# Editing a minibinder against a putative pre-16S rRNA nuclease

The target is a putative pre-16S rRNA nuclease from the Bacteroidota/Chlorobiota group.

Target sequence: MDSSQPRIAAVDYGTRRVGLAVTDPLRLFAQPLGAFPPDEAVRQLQRLHERDGLATVVVGWPLLEDGTEGKATRRVEPFVGRLRNVLPGVVVVKQDERYTSQRAAEALVVAGVRKKARREKGRLDAAAATLILQDYLDEGGRE

Starting binder: SLMDKIVESKLETFEIALRMFFGDELLFLVPDYKKFLEEVRKEAKSSEELIKKLQKNNKEIIELIIKILKKEEEEDRRGGRRRQ

Predicted complex (target, then binder):
């Protein structure tokens, strides 16, 4: 009946790579899961839901510095909709991620400066998702 | 006990993070981290206090990992060919 608790996952969305994190079984600590192309990231979340259960997916929500939505949130919004469609019963939450180090890198890309290829692709994306999830947990998010 | 489960979960979380970001390179840190966790558990007066301390520590570890990964990215950008 209550032999296992559903997990909480977090997403750091990018058009090429999506960083994923998941809670430990006690829902106390964020753990990196990896980084994947968007379609595979969805499959990873579906497998996690089937295997361990998911209560919530926390999606990093890249608001502008003034707290309003812009180009970045418009790119993430369709992915949020997709998650809601393919993960029935799972709550998808948008988490304000202003002032993170990952957000600073995104701002440079918007200015037309291309990032160089990352070594060991996806590690920073997975770490960013893990930080998003730990911030959510620290703010009392357990549901 | 609940405190023992919390410590075990945090140790496992640390190992997962090290493997994900660094493979086997930093696993030699696990025994020392286990001792650290035992000291924090010993000093905590409640499971709630233990949870808060270990959540803070988890965030600090993630932030340190991010700094390390960014420094590696900067060195790659500046050096270009030093990865051999």
């Amino acid at each position: 009946m209550d032999s296992s608790q559903p997990r909480i996952a977090a997403v750091d969305y990018g058009t090429r790579r999506v960083g994923l994190a998941v809670t430990d079984p006690l829902r106390l600590f964020a753990q990196p899961l990896g980084a994947f192309p968007p379609d595979e990231a969805v499959r990873q979340l579906q497998r996690l839901h089937e295997r361990d259960g998911l209560a919530t997916v926390v999606v990093g929500w890249p608001l502008l510095e003034d707290g309003t939505e812009g180009k970045a949130t418009r790119r993430v919004e369709p992915f949020v909709g997709r998650l809601r469609n393919v993960l029935p019963g799972v709550v998808v939450v948008k988490q304000d991620e202003r002032y993170t180090s990952q957000r600073a890198a995104e701002a440079l890309v918007v200015a037309g400066v291309r990032k160089k290829a990352r070594r060991e692709k996806g590690r920073l994306d997975a770490a960013a998702a893990t930080l998003i999830l730990q911030d959510y947990l620290d703010e009392g998010g357990r549901e | 006990s609940l405190m023992d489960k919390i410590v075990e979960s945090k140790l496992e979380t640390f190992e997962i993070a090290l493997r994900m970001f660094f493979g086997d390179e930093l696993l030699f840190l696990v025994p020392d981290y286990k001792k650290f966790l035992e000291e924090v558990r010993k000093e905590a007066k409640s499971s709630e206090e233990l949870i808060k301390k270990l959540q803070k520590n988890n965030k600090e570890i993630i932030e340190l990992i991010i700094k390390i990964l960014k420094k590696e990215e900067e060195e790659d950008r500046r050096g270009g060919r030093r990865r051999q």

Every structure here, and every gain, loss or tie, is computed rather than measured.

## Step 1. K10L, E73K, R83E

Binder Lys10 rests on target Phe29, Glu73 grazes target Arg118 and Leu124, and Arg83 has no lasting contact. With the three edits, modelled binding drops, so they are discarded. Leu10 keeps Phe29, Lys73 still brushes Leu124, and Glu83 stays free. Such small contact changes do not explain the loss.

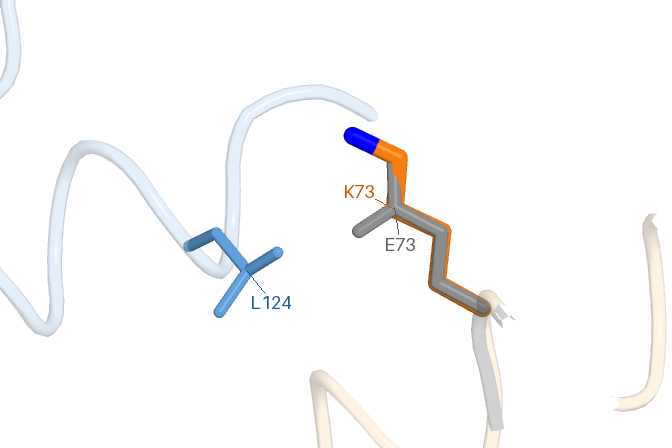
E73K near target Leu124, with the old binder overlaid on the new pose; old side chains are gray, new ones orange and target residues blue. Each close-up shows one of several predicted models, with close polar atoms joined by dashes; the description keeps to bonds found in a majority of the models.

## Step 2. E63I

Binder Glu63 lies against target Leu131. E63I is expected to strengthen the complex and gives the best design so far. Ile63 touches the same leucine, probably making a better neighbor because it covers a nonpolar surface without pulling a charge out of water.

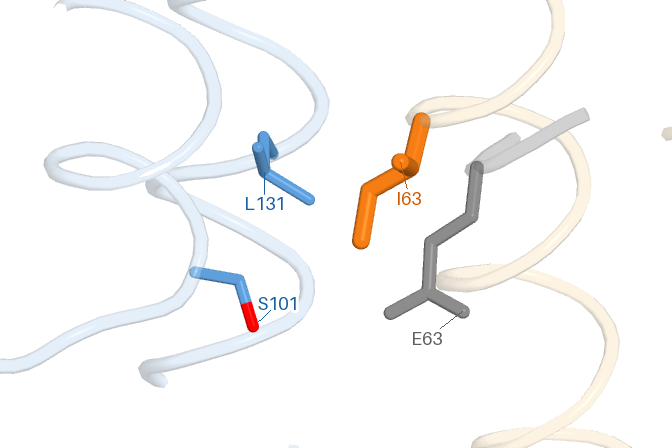
E63I with target Ser101 and Leu131.

## Step 3. K5E, K10F, M20R

Binder Lys5 brushes target Leu26, Lys10 meets Phe29, and Met20 covers Pro32, Leu33 and Gly34. With these edits, binding is predicted to be reduced, and none is kept.

Glu5 and Phe10 keep the same partners. Arg20 gains a salt bridge to target Glu120 and a hydrogen bond to the Leu33 backbone, while binder Asn58 loses Phe29. The new polar bonds may not repay the cost of partly burying a charge, though any of the edits could be responsible.

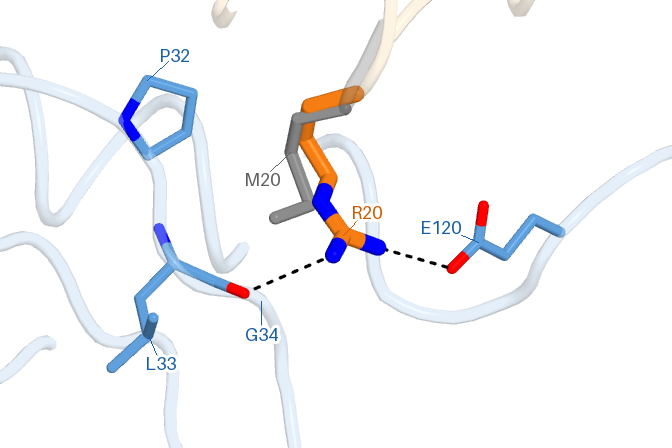
M20R with target Pro32, Leu33, Gly34 and Glu120, the old binder overlaid on the new pose.

## Step 4. K5L, S9R, K59R

Besides the light Lys5 contact, this step alters binder Ser9, which hydrogen-bonds to target Asp24 and touches Phe29, and Lys59, which touches Leu131 and pairs with Asp135 and Asp138. The edits leave the computed hold about as it was and are set aside.

Leu5 only grazes target Leu26. Arg9 trades the hydrogen bond for packing on Asp24, Pro25, Leu26 and Phe29. Arg59 keeps both salt bridges and hydrogen-bonds to Ser101. Gains and losses may cancel.

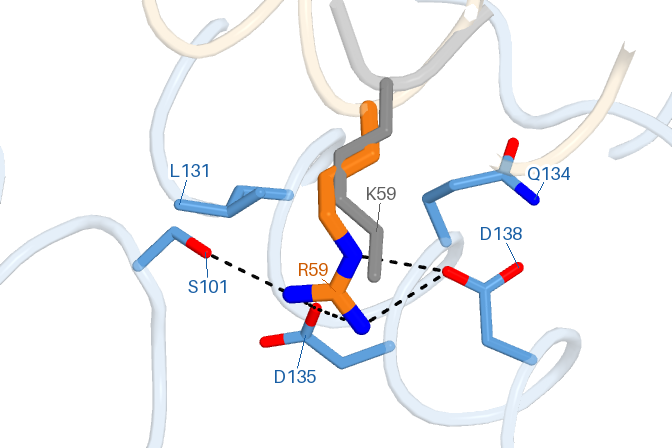
K59R with target Ser101, Leu131, Gln134, Asp135 and Asp138.

## Step 5. I51M, Q55M, D76R

Binder Ile51 sits on target Leu28, Gln55 bonds to that residue's backbone and touches Phe29, and Asp76 pairs with Arg119. Binding holds steady in the model, and the edits are not adopted.

Both methionines touch target Leu28, and Met55 also reaches Phe29 and Leu137. The extra nonpolar contact may offset losing the hydrogen bond and the salt bridge.

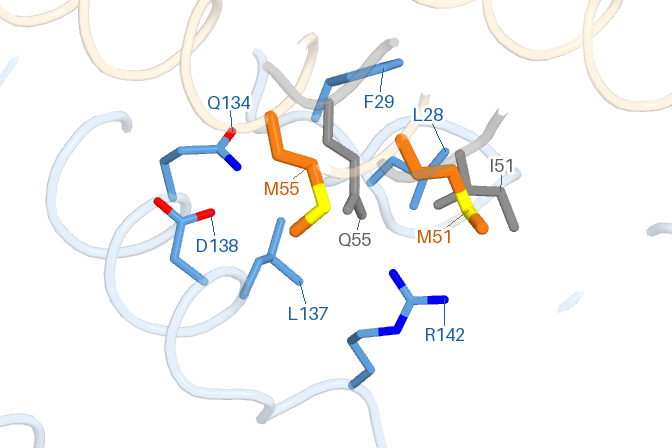
Q55M and I51M with target Leu28, Phe29, Gln134 and Leu137.

## Step 6. I66N, K67P, Q84L

Binder Ile66 nestles against target Leu124, Ala127 and Leu131, Lys67 touches Leu108, and Gln84 has no stable partner. The edits are expected to weaken the complex and are dropped.

Asn66 merely skims target Val109, and neither Pro67 nor Leu84 makes steady contact. Lost hydrophobic packing is a plausible cause, but so is proline, which disrupts a helix's backbone hydrogen bonds.

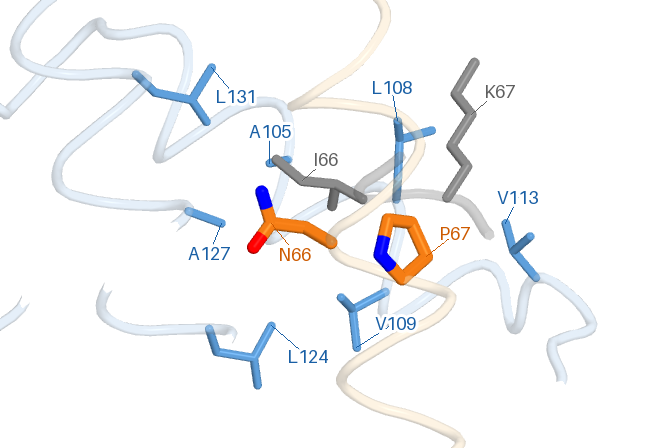
I66N and K67P with target Leu108, Val109, Leu124, Ala127 and Leu131.

## Step 7. S9K

Binder Ser9 bonds to target Asp24 beside Phe29. With S9K applied, predicted binding is reduced, so serine stays.

Lys9 lies along target Pro25, Leu26 and Phe29, forming no salt bridge with Asp24. Losing touch with that aspartate may matter. The hydrogen bond alone is an incomplete explanation, since the Arg9 design also lacked it and tied.

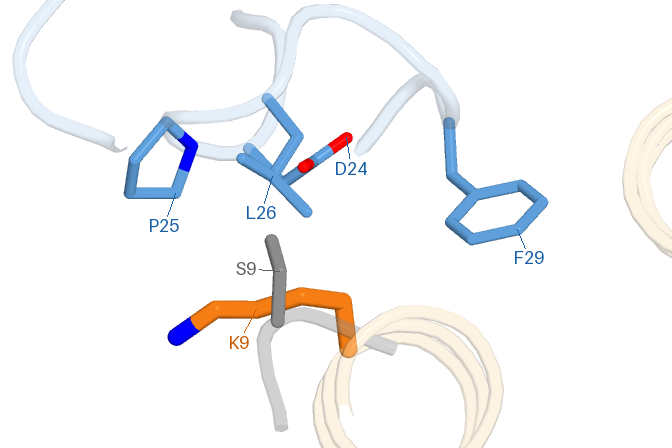
S9K with target Asp24, Pro25, Leu26 and Phe29.

## Step 8. N58K

Binder Asn58 fits against target Phe29 and Gln134, hydrogen-bonding to Gln134 and the Ala30 backbone. N58K leaves the predicted hold far looser and is rejected.

The variant has no reliable pose from which to read contacts. Asparagine's short amide can both donate and accept hydrogen bonds, whereas lysine is longer, charged and only a donor, so it probably cannot fit the site.

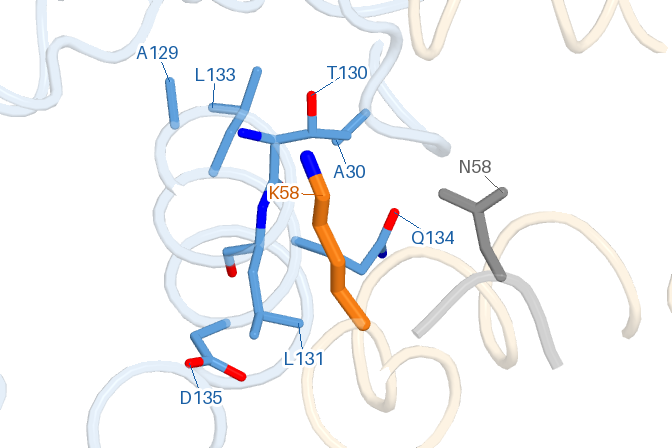
N58K overlaid on the earlier design's pose, with target Ala30, Thr130, Leu131 and Gln134.

## Step 9. S9V, T13V, Q84D

Binder Ser9 and Thr13 flank target Phe29, bonding to Asp24 and Gln31 respectively, while Gln84 is unengaged. Modelled binding holds steady with these edits, which are left behind.

Val9 touches target Asp24, Leu26 and Phe29, Val13 keeps Phe29, and Asp84 remains free. Compact nonpolar packing can apparently stand in for both hydrogen bonds.

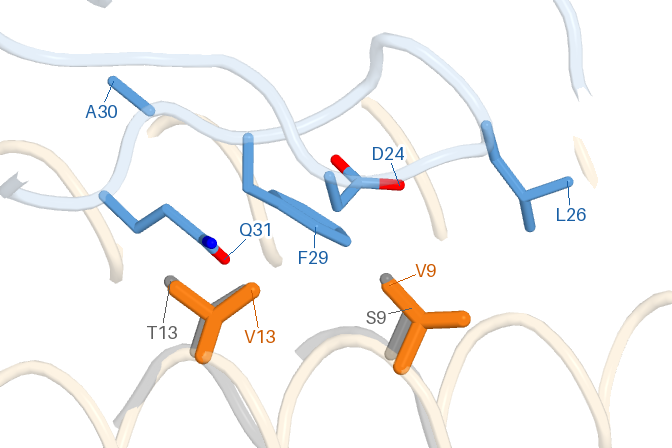
T13V and S9V with target Asp24, Leu26, Phe29 and Gln31.

## Step 10. E25K, K59R, K70E

Binder Glu25 and Lys70 have no steady partners in the best design so far, while Lys59 touches target Leu131 and pairs with Asp135 and Asp138. The edits are expected to strengthen the complex, and all three carry forward.

Arg59 keeps the salt bridges and hydrogen-bonds to target Ser101, Glu70 meets Val109 and Leu124, and Lys25 stays clear. Arginine's broad charged group suits several polar partners, but K59R was also part of the tie in step 4, so the credit is uncertain.

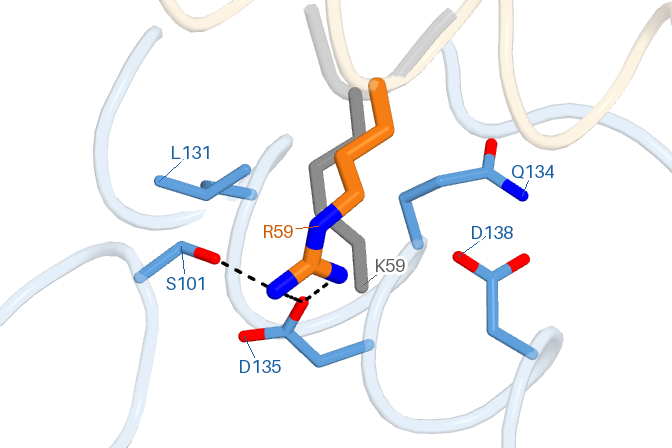
K59R with target Ser101, Leu131, Gln134, Asp135 and Asp138.

## Step 11. K5S, I16A, F21M

Binder Lys5 skims target Leu26, and Ile16 covers Gln31 and Pro32. Phe21 contacts Pro32, Arg123, Ala126 and Ala127, with a backbone hydrogen bond to Arg123. With the edits applied, predicted binding is roughly maintained, and they are not kept.

Ser5 and Ala16 lose contact, while Met21 retains much of the ring's site. The pose shifts, and binder Val7 and Lys10 gain contacts as Ile6 and Ser9 lose some, which may compensate.

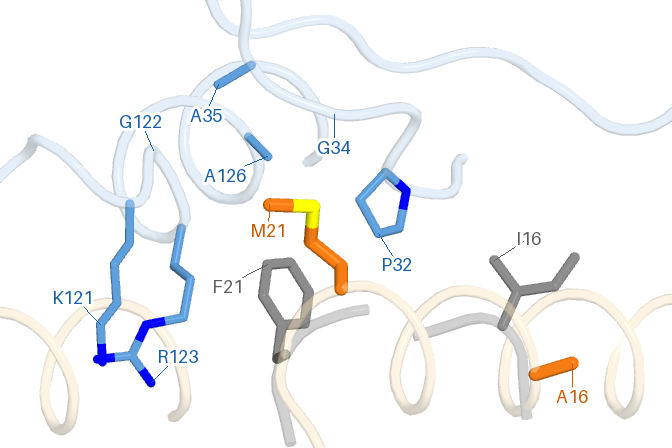
F21M and I16A with target Pro32, Gly34, Arg123 and Ala126.

## Step 12. E8K, M20Y, E70I

Binder Glu8 makes no lasting contact, Met20 lies across target Pro32, Leu33 and Gly34, and Glu70 touches Val109 and Leu124. The edits leave the computed hold tighter, giving a new best design so far.

Tyr20 spans from Pro32 and Gly34 on a target strand to Arg123 and Ala126 on a helix. Ile70 rests on Leu124, and Lys8 is free. The ring's broad coverage may explain the gain, though the edit is not tested alone.

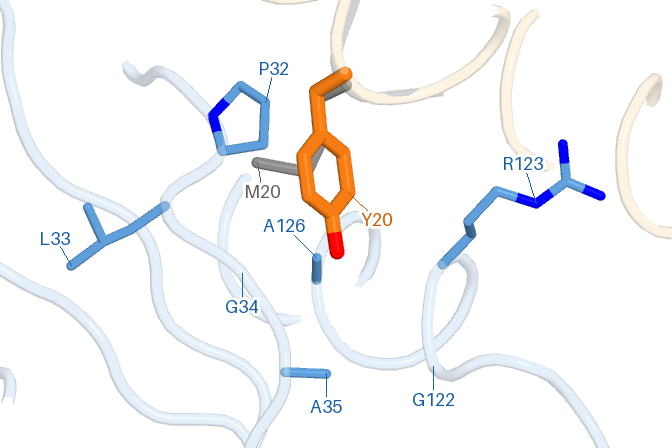
M20Y with target Pro32, Gly34, Arg123 and Ala126.

## Step 13. L54Q, I63Q, E74R

Binder Leu54 covers target Phe29, Ile63 covers Leu131, and Glu74 grazes Arg114. Modelled binding drops sharply with these edits, so they are discarded.

Both glutamines keep their partners and Arg74 reaches target Leu108, but the pose moves and binder Asn58 loses its bond to Ala30. Polar amides probably suit these nonpolar patches poorly, in line with step 2, although the blame cannot be divided.

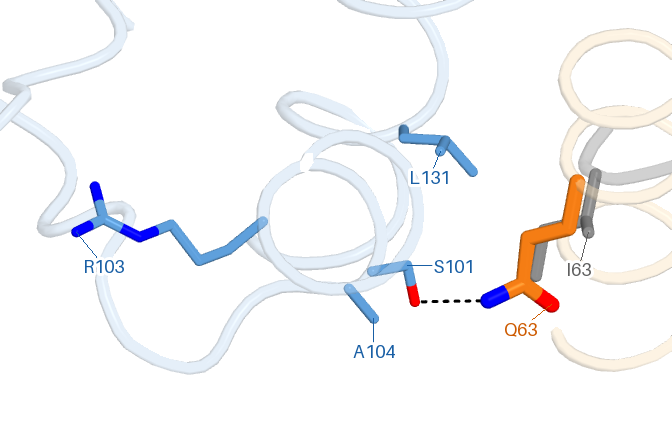
I63Q with target Ser101, Arg103, Ala104 and Leu131.

## Step 14. K5V

Binder Lys5 makes only glancing contact with target Leu26. K5V is expected to leave the complex about as stable and is not adopted. Val5 sits more fully against the leucine, but this contact seems too peripheral to matter.

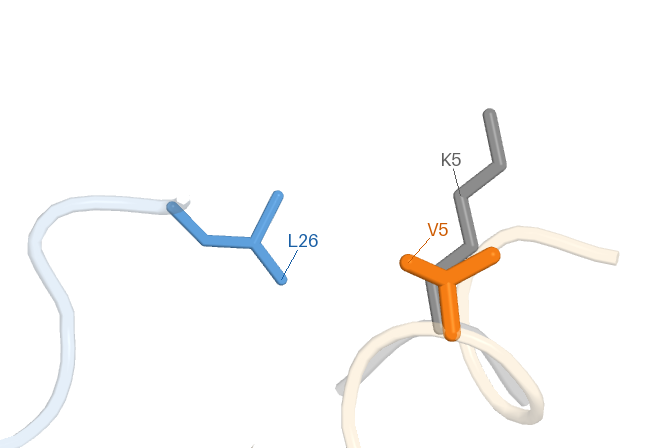
K5V with target Leu26.

## Step 15. E73I, E74L, R77L

Binder Glu73 and Glu74 brush target Arg114, Glu73 also skims Arg118, and Arg77 puts its positive charge near Arg114. With the edits applied, computed binding is maintained, and the old residues stay.

Ile73 meets target Val113 and Glu120, Leu74 meets Val113, and Leu77 meets Lys116. Neither this packing nor removing the like charge yields a net gain, perhaps because this edge is exposed to water.

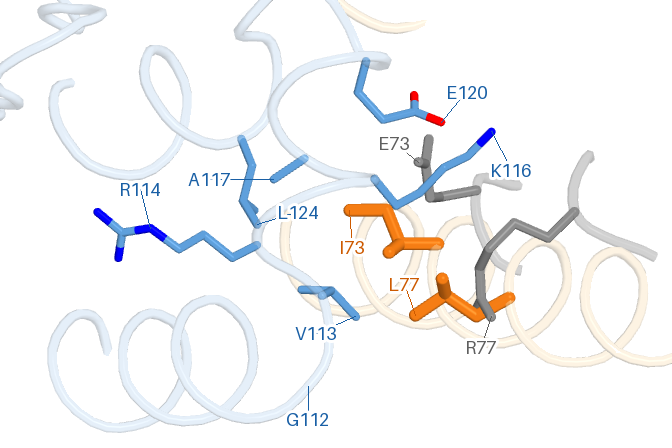
E73I and R77L with target Val113, Arg114, Lys116 and Glu120.

## Step 16. T13V, E60L, I70K

Binder Thr13 touches target Phe29 and bonds to Gln31, Glu60 is unengaged, and Ile70 lies on Leu124. The edits leave the predicted hold about as it was and are not kept.

Val13 retains both neighbors without the bond, and Leu60 stays free. Lys70 still touches target Leu124, probably through its hydrocarbon stem, suggesting that isoleucine is not essential here.

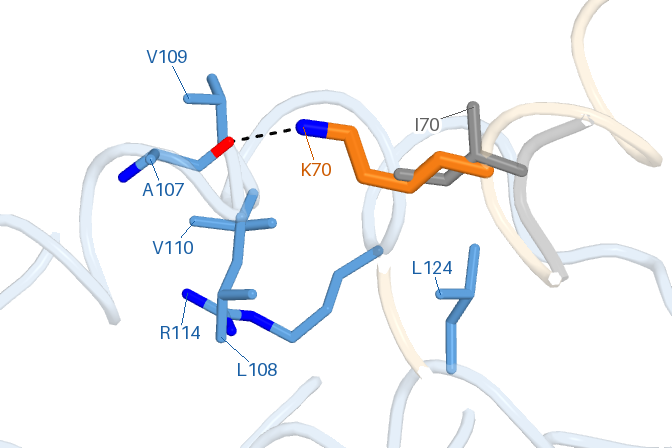
I70K with target Leu108, Val109, Arg114 and Leu124.

## The overall best design

The design from step 12 is best, carrying E8K, M20Y, E25K, K59R, E63I and K70I. It has a confidently modelled interface and is predicted to bind far better than the start.

Final binder: SLMDKIVKSKLETFEIALRYFFGDKLLFLVPDYKKFLEEVRKEAKSSEELIKKLQKNNREIIILIIKILIKEEEEDRRGGRRRQ

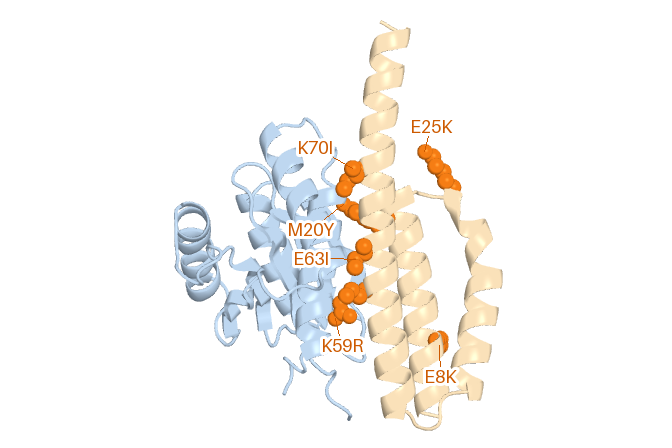
The final complex, with the target pale blue, the binder pale orange and side chains that differ from the start as orange spheres.

## What this target wants

The predictions favor nonpolar side chains on the target's nonpolar patches: binder Leu54 on Phe29, and Ile62, Ile63 and Ile66 along the helix bearing Ala127 and Leu131. Of these, Ile63 has the most direct support. Large side chains, Tyr20 and Phe21 in the best design, cover the surface between target Pro32 and Ala126.

Among polar positions, the models favor binder Asn58, bonded to target Ala30 and Gln134, and a positive residue at 59 facing Asp135 and Asp138. Serine or valine appears to suit binder position 9, and threonine or valine position 13, while positions 5 and 70 seem tolerant.

The predictions argue most clearly against lysine at binder position 58, and also against it at 9. On evidence from combined edits, they discourage polar residues at 54, 63 and 66, arginine at 20 and proline at 67. Extra hydrophobic contacts at the edges bring no predicted benefit.